# Antibody Fv contacts with an ArnR1-like winged helix-turn-helix domain

The target was an ArnR1-like winged helix-turn-helix domain-containing protein from Pyrobaculum.

Target sequence: MIDVKDLASRITVADVAVLAVLFAYGGELAEGDLLYHVSKLGYDAELRYLWELKLVEFDAGYWRLTRRGVELLEAVDDVMKLFDRAKIRERIKAKK

Starting Fv, numbered sequentially along each chain: VH: EVQLQQSGAELVKPGASVKLSCTASGFSIADDLIHWVKQRPEQGLEWIGRIDVFNGVIRYDPKFQGKATITADTSSNSAYLQVSSLTSEDTAVYYCARDVNDKQALAYWGQGTSVTVSS VL: DIQMTQTTSSLSASLGDRVTISCRASQDISNYLNWYQQKPDGTVKLLIYYASRLDSGVPSRFSGSGSGTDYSLTISNLEQEDVATYFCQQSFSYPLTFGGGTKLEIK

Co-folded model of the target and the binder:
Amino acid sequence: MIDVKDLASRITVADVAVLAVLFAYGGELAEGDLLYHVSKLGYDAELRYLWELKLVEFDAGYWRLTRRGVELLEAVDDVMKLFDRAKIRERIKAKK
Amino acid sequence: EVQLQQSGAELVKPGASVKLSCTASGFSIADDLIHWVKQRPEQGLEWIGRIDVFNGVIRYDPKFQGKATITADTSSNSAYLQVSSLTSEDTAVYYCARDVNDKQALAYWGQGTSVTVSS
Amino acid sequence: DIQMTQTTSSLSASLGDRVTISCRASQDISNYLNWYQQKPDGTVKLLIYYASRLDSGVPSRFSGSGSGTDYSLTISNLEQEDVATYFCQQSFSYPLTFGGGTKLEIK
């Protein structure tokens, strides 16, 4: 099993968008709906790659978010909290 | 070892409801899909529905929508099937089964629970 | 809904025989086809998944074949323990559906 932190170095923002869309819609979507919502965010992602990494599962035409997929989203959330605590956006604006 | 232990036989009256249990050992029900299957006497198997316990998503055969209710309780590692408004057509053996994702098949089955609806 | 048809409802054969049980889907199910064995006591086991993949611990005298709409389960060198009812089941789309079953008896 690949460590979640190692997985983060091997995936793209588009891959994270797939996981986030699944999470936002209750953890499961039909393939067409999933791809539609991801495309509306401006991304194009490879579902097979995420399946190979065990971040999603396929079930009778539906894609399901796994525990590993949620763990990756949590790692992303931890980074975003670090951004908030470090005031990164405010510091960038201050440098004009 | 993976096991699914089901609750005991039920003798119930028409119009009542029954709630059957399915307790897992050797795995967490939150890691896989739990399905329910009905078999009437001397008849074939009918898929009722399944629950993804981790995500809380439930899917039913339309024939059982409103008739059957699938729930789960992770603290007891158990899934449940409630069958309401019982009639003689609900007299059957009810199985729970574990769907293993990389097989997309019902890899492990409980022993079945016999429900008899009788006046 | 995808209908699964097993036209042979019962089958009688001798020990050591080779038997074939057929299953037809009402539409292409792309090998999302499983086979189950139900013993007389009601015990159910997965035999074959994805049309031809043998489940762990299942004897190699069992095999699955087919594609599209037509699938088969073959039992070679029939043994007394093979007395059971055999069901095919599609996992291509919900609702999941089973064939009507083929009851195998030994003469």

All structures and binding effects described here were predicted by computation, not measured.

## The CDR-L3 and CDR-H2 loops

In the first step, the binder took on light Tyr94Ile, and its engagement with the target was predicted to be severely impaired. In the template, meaning the best design so far, this CDR-L3 tyrosine lay against target Asp59, Ala60 and Tyr62 and hydrogen-bonded to Asp59. The variant could not be placed reliably on the target. Isoleucine lacks both the hydroxyl and the broad ring, and probably covered this surface poorly.

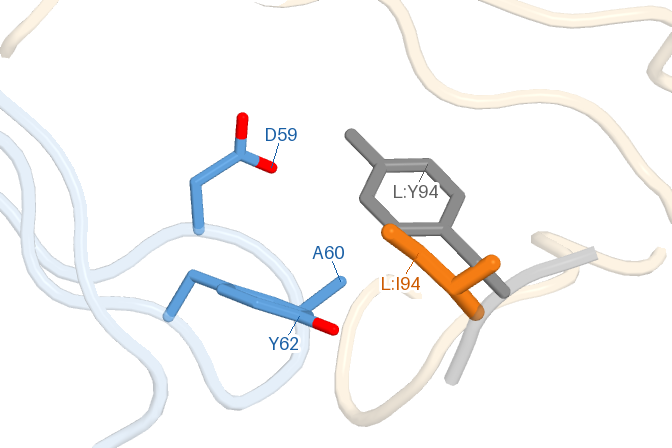
Light Tyr94Ile is shown with the old side chain in gray, the new one in orange, and target Asp59, Ala60 and Tyr62 in blue. Throughout, dashed lines are the polar contacts of just the one model drawn; some don't hold up in repeat predictions, and the text doesn't count them.

Swapped into the template, heavy Asn55Tyr sharply reduced predicted binding. The CDR-H2 asparagine had rested on target Gly27 and hydrogen-bonded to the backbone of Gly27 and Leu65. With tyrosine, the model found no dependable binding mode. A site so close to the target's main chain may have had too little room for the larger residue.

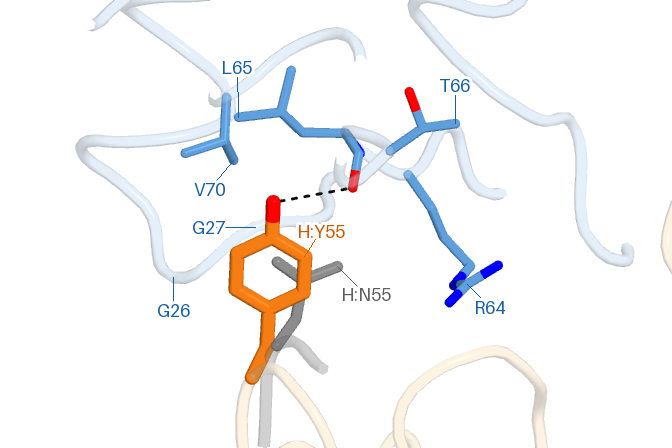
Heavy Asn55Tyr is shown with target Gly26, Gly27, Arg64, Leu65, Thr66 and Val70.

With light Ser93Met, the modelled complex seemed far more loosely bound. The serine had only grazed target Ala60, yet the methionine variant had no well-defined position on the target. Losing so slight a contact did not explain the result, although a hydrophobic side chain may have been unsuitable here.

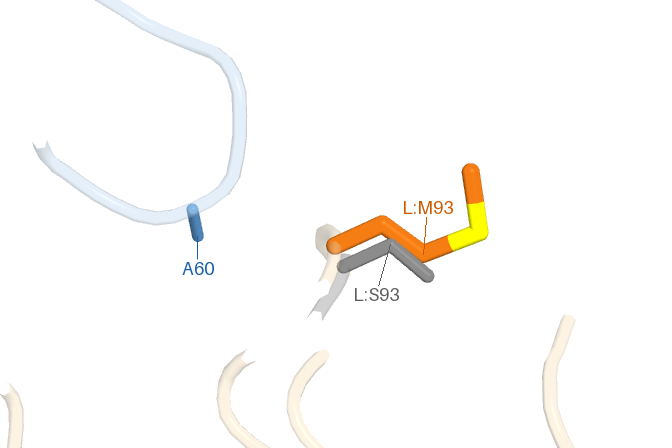
Light Ser93Met is shown beside target Ala60.

## Around the target's acidic residues and strands

Following heavy Arg50Met + light Tyr32Phe, the complex was predicted to be much less stable. Heavy Arg50 had formed salt bridges with target Glu28 and Asp59, while light Tyr32 in CDR-L1 had leaned on target Phe58. The variant's placement was uncertain. Removing a positive charge from between two carboxylates was a plausible cause, but the loss of the tyrosine hydroxyl was not tested separately.

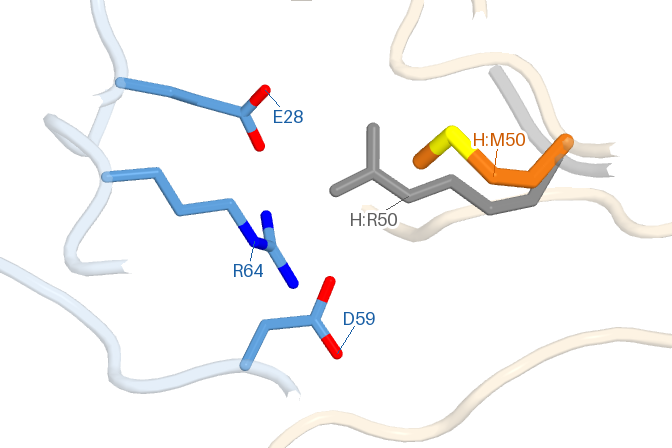
Heavy Arg50Met is shown with target Glu28, Asp59 and Arg64.

When the binder took on heavy Val57Leu + light Tyr94Asn, its expected engagement fell steeply. Heavy Val57 had sat against target Glu28, and no trustworthy complex emerged for the pair. Asparagine can hydrogen-bond but, like isoleucine, could not reproduce the ring that light Tyr94 laid against target Ala60 and Tyr62. That fitted a need for an aromatic residue, though the leucine may also have contributed.

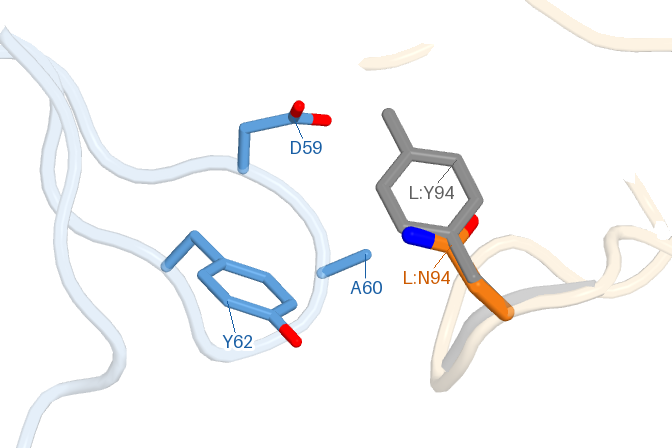
Light Tyr94Asn, laid onto the earlier design's pose, is shown with target Asp59, Ala60 and Tyr62.

Introduced into the template, light Ser93Phe greatly weakened predicted binding. The serine's marginal contact with target Ala60 gave way to an unresolved arrangement of the complex. Together with the methionine result, this suggested that the position disfavored large nonpolar side chains.

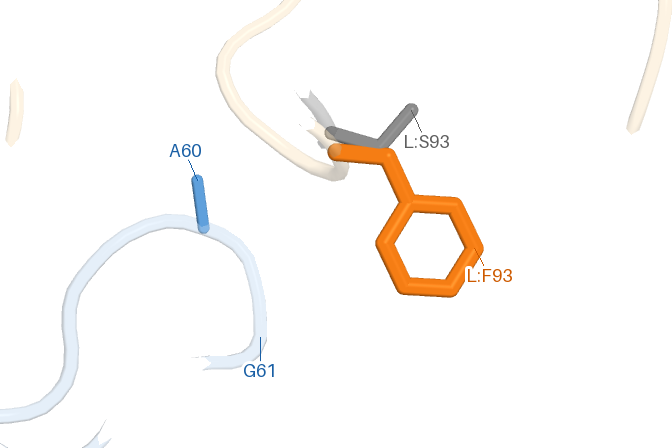
Light Ser93Phe is shown with target Ala60 and Gly61.

With heavy Arg50Asn, the computed complex appeared much looser. This step changed the arginine alone, and the variant could not be positioned with confidence. Asparagine is polar but short and neutral, so it could not replace the salt bridges to target Glu28 and Asp59. The site appeared to need the arginine's charge, its reach, or both.

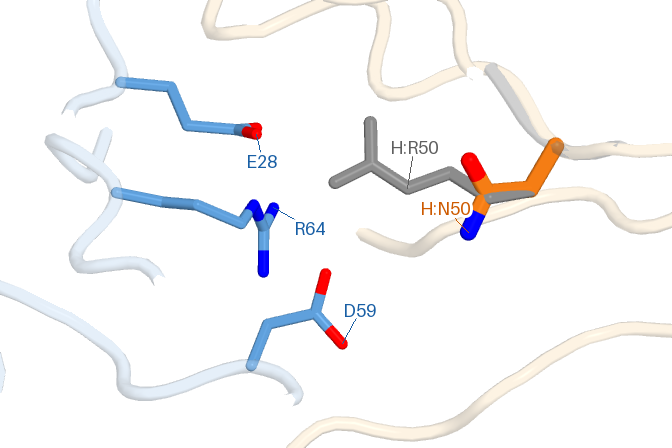
Heavy Arg50Asn, laid onto the earlier design's pose, is shown with target Glu28, Asp59 and Arg64.

Following heavy Leu33Tyr, the predicted stability of the complex dropped markedly. The CDR-H1 leucine had nestled against target Asp59 and Arg64, and the tyrosine variant yielded no reliable structure of the complex. The longer, rigid ring may have crowded these charged residues and their partners on the binder. None of the replacements so far was carried forward.

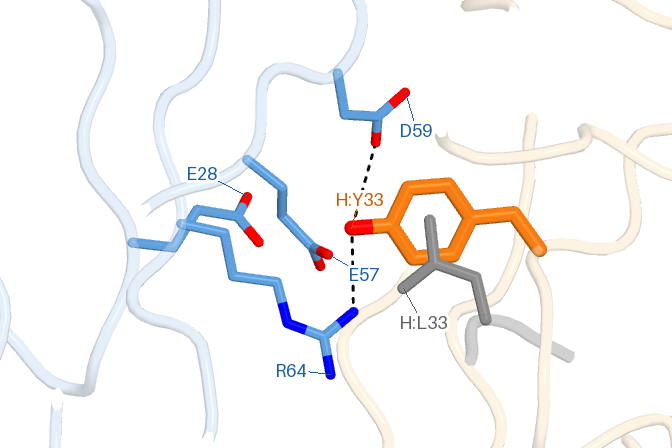
Heavy Leu33Tyr is shown with target Glu28, Glu57, Asp59 and Arg64.

## The rim of the interface

Once the binder took on light Ser93Lys, its engagement was predicted to be enhanced, and this variant became the template. Lysine brushed target Ala60 just as serine had, so the contacts did not explain the gain. Its length argued against size alone as the problem with methionine and phenylalanine. A charged tip that is comfortable in water may simply have suited this peripheral position.

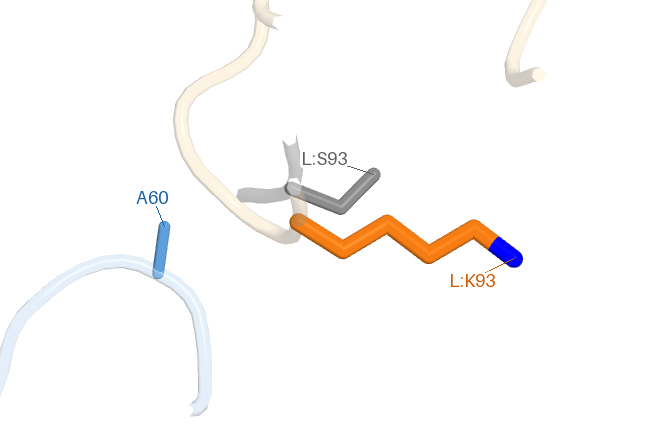
Light Ser93Lys is shown beside target Ala60.

Swapped into the new template, heavy Asp102Glu boosted predicted binding and was also kept. The CDR-H3 aspartate had made no persistent contact with the target, whereas the glutamate just reached target Lys54. The additional methylene probably brought the same negative charge closer to the lysine's amino group.

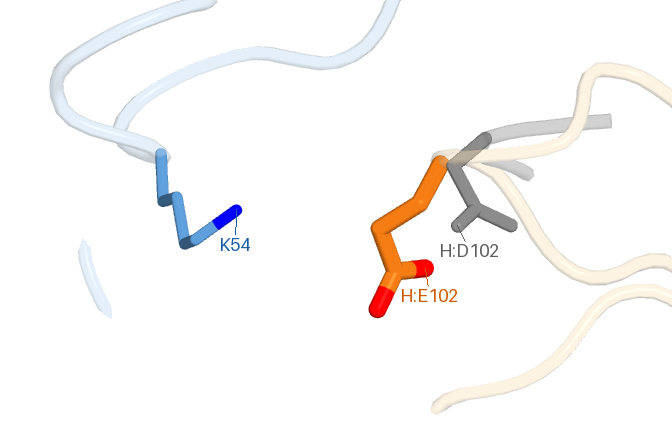
Heavy Asp102Glu is shown beside target Lys54.

## Contacts from CDR-H2 and the surrounding loops

With heavy Arg50His + heavy Phe54Ala, the modelled complex seemed far less tightly bound, and the pair was discarded. In this template, heavy Arg50 formed a salt bridge with target Glu28, and heavy Phe54 covered target Thr66, Arg67 and Val70 at the start of a helix. The variant had no credible binding mode. Histidine is shorter than arginine and mostly neutral, and alanine offers little packing surface, so either replacement could have been responsible.

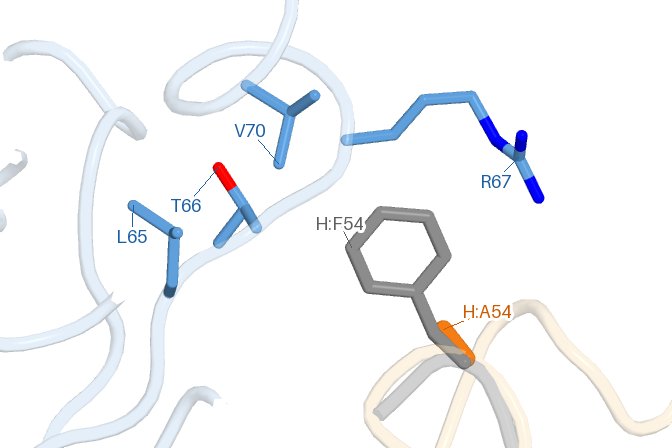
Heavy Phe54Ala, laid onto the earlier design's pose, is shown with target Leu65, Thr66, Arg67 and Val70.

Following heavy Asp32Ser + light Phe92Gln, the complex was predicted to be more stable, and both replacements entered the template. Neither aspartate nor serine at heavy position 32 contacted the target consistently. At light position 92, glutamine skimmed target Ala60 and Gly61 as phenylalanine had. The contacts therefore left the gain unexplained, and neither replacement could be credited alone.

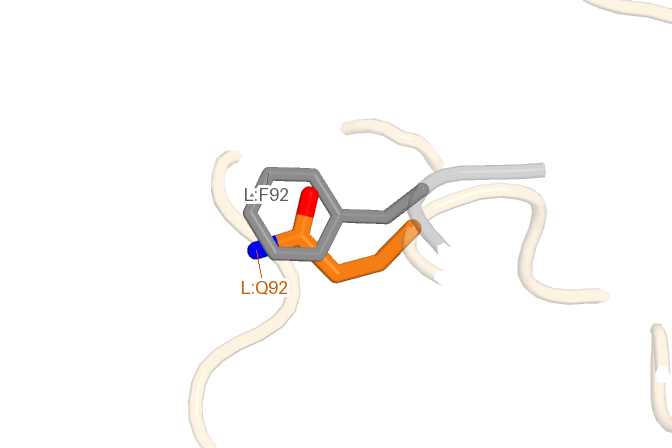
Light Phe92Gln is shown with no target residue close enough to be drawn.

When the binder took on heavy Asn55His + light Asp55Gln, its engagement was expected to be greatly impaired, and the template stayed unchanged. Histidine preserved the asparagine's contact with target Gly27 and its hydrogen bond to the Leu65 backbone, and added packing against Leu65. Light position 55, in CDR-L2, had no lasting target contact before or after.

Elsewhere, heavy Arg50 and light Tyr94 regained their bonds to target Asp59, and light Tyr32 again met target Phe58. However, heavy Asp52 lost its packing against target Arg64, and heavy Asn101 lost hydrogen bonds to target Trp51 and the Phe58 backbone. These losses may have mattered, but could not be assigned to either replacement.

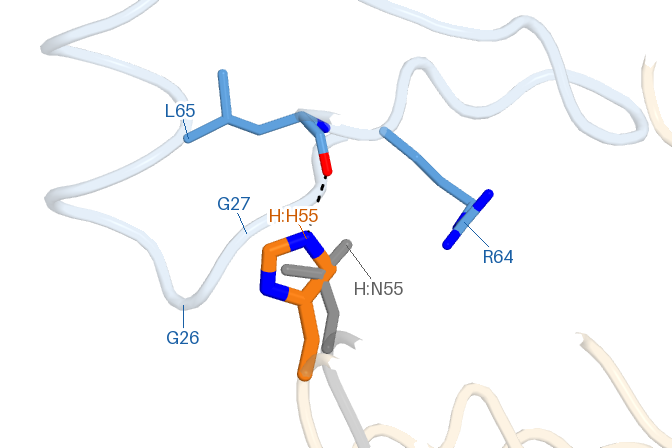
Heavy Asn55His is shown with target Gly26, Gly27, Arg64 and Leu65.

## CDR-H3, CDR-H2 and CDR-L2

Placed in the template, heavy Val57Ile + heavy Gln104Ser strongly reduced predicted binding and were not retained. Heavy Val57 had contacted target Glu28, while heavy Gln104 in CDR-H3 had lain against target Phe58 and hydrogen-bonded to its backbone. The variant's orientation on the target was unresolved. Serine was probably too short to do the glutamine's work, although the added bulk of isoleucine could not be excluded as a cause.

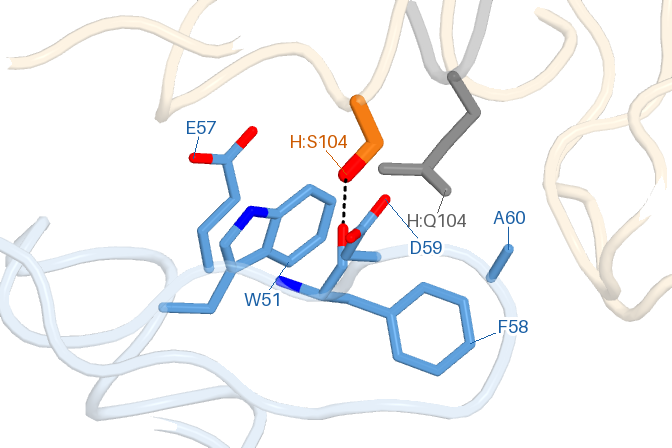
Heavy Gln104Ser is shown with target Trp51, Glu57, Phe58, Asp59 and Ala60.

With heavy Asn55Lys, the computed complex looked much more weakly bound, so asparagine was kept. Its fit against target Gly27 and its hydrogen bond to the Leu65 backbone gave way to an uncertain placement. Like tyrosine, lysine may have been too long for a site where the more compact histidine had preserved the local contacts. Its charge may also have been unwelcome near target Arg64.

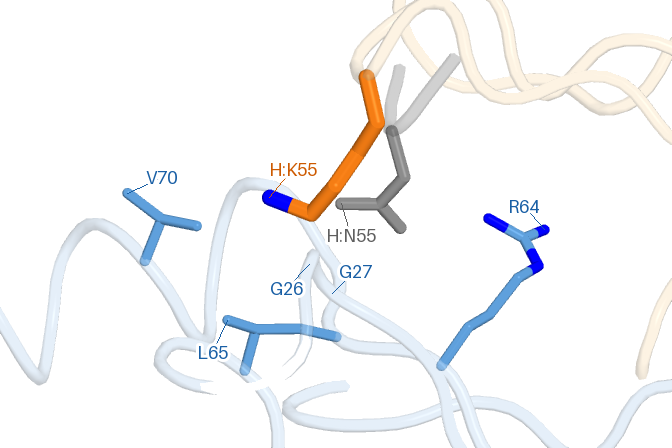
Heavy Asn55Lys is shown with target Gly26, Gly27, Arg64, Leu65 and Val70.

Following light Asp55Gln alone, the complex was predicted to be far less stable, and the replacement was dropped. Again, neither residue engaged the target directly. Heavy Arg50 and light Tyr94 regained their bonds to target Asp59, and heavy Asn55 regained one to the target Gly27 backbone, while heavy Asn101 lost its hydrogen bond to Asp59. The effect was presumably indirect, and these shifts did not clearly account for its size. Because this replacement was harmful by itself, the earlier paired loss could not be pinned on heavy Asn55His.

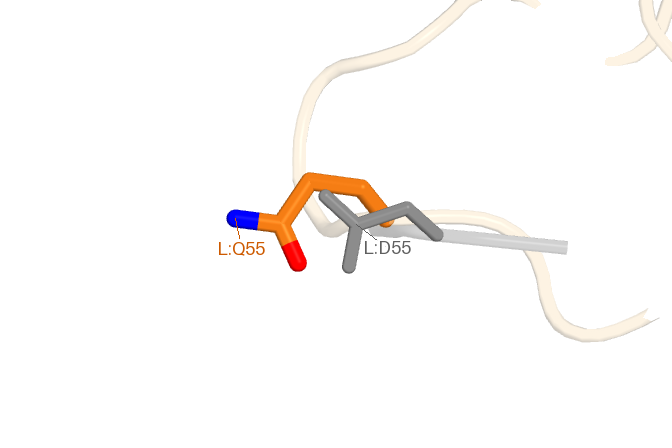
Light Asp55Gln is shown with no target residue close enough to be drawn.

## The assembled interface

The best design carried heavy Asp32Ser + heavy Asp102Glu + light Phe92Gln + light Ser93Lys. It was predicted to bind far better than the starting Fv, with a confidently modelled interface in which heavy Glu102 formed a salt bridge to target Lys54.

Best design: VH: EVQLQQSGAELVKPGASVKLSCTASGFSIADSLIHWVKQRPEQGLEWIGRIDVFNGVIRYDPKFQGKATITADTSSNSAYLQVSSLTSEDTAVYYCARDVNEKQALAYWGQGTSVTVSS VL: DIQMTQTTSSLSASLGDRVTISCRASQDISNYLNWYQQKPDGTVKLLIYYASRLDSGVPSRFSGSGSGTDYSLTISNLEQEDVATYFCQQSQKYPLTFGGGTKLEIK

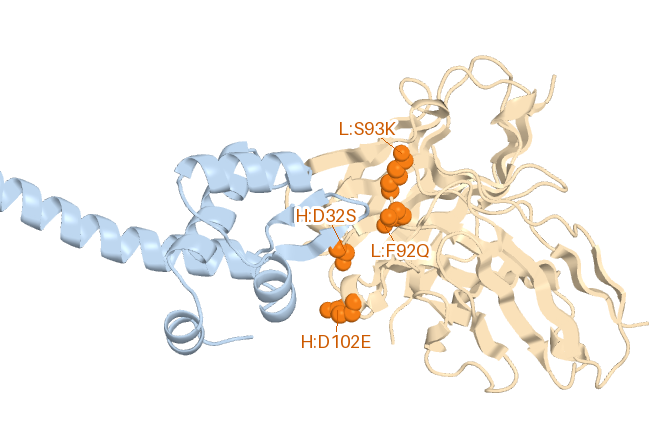
The whole final complex is shown with the target in pale blue, the binder in pale orange, and side chains that differ from the start as orange spheres.

## What the target wants from a binder

The predictions favored keeping the central contacts: a long cation at heavy Arg50 facing target Glu28, a compact hydrogen-bond donor at heavy Asn55 against the target backbone, an aliphatic side chain at heavy Leu33, and an aromatic ring at light Tyr94 against target Ala60 and Tyr62. Heavy Phe54 on the helix, heavy Val57 by target Glu28 and heavy Gln104 on target Phe58 also appeared worth keeping, though they were changed only in pairs. Untested support came from the salt bridges of heavy Asp31, Asp52 and Arg59 to target Arg67, Arg64 and Glu28, respectively, and from the hydrogen bonds of heavy Asn101.

The predicted gains arose at the edges, with an acid at heavy position 102 long enough to reach target Lys54, lysine at light position 93, and heavy Ser32 together with light Gln92. The predictions disfavored neutralizing heavy Arg50, putting long side chains at heavy position 55 or tyrosine at heavy position 33, removing the ring of light Tyr94, and placing large hydrophobic residues at light position 93. They also favored retaining light Asp55, showing that a residue can matter without touching the target.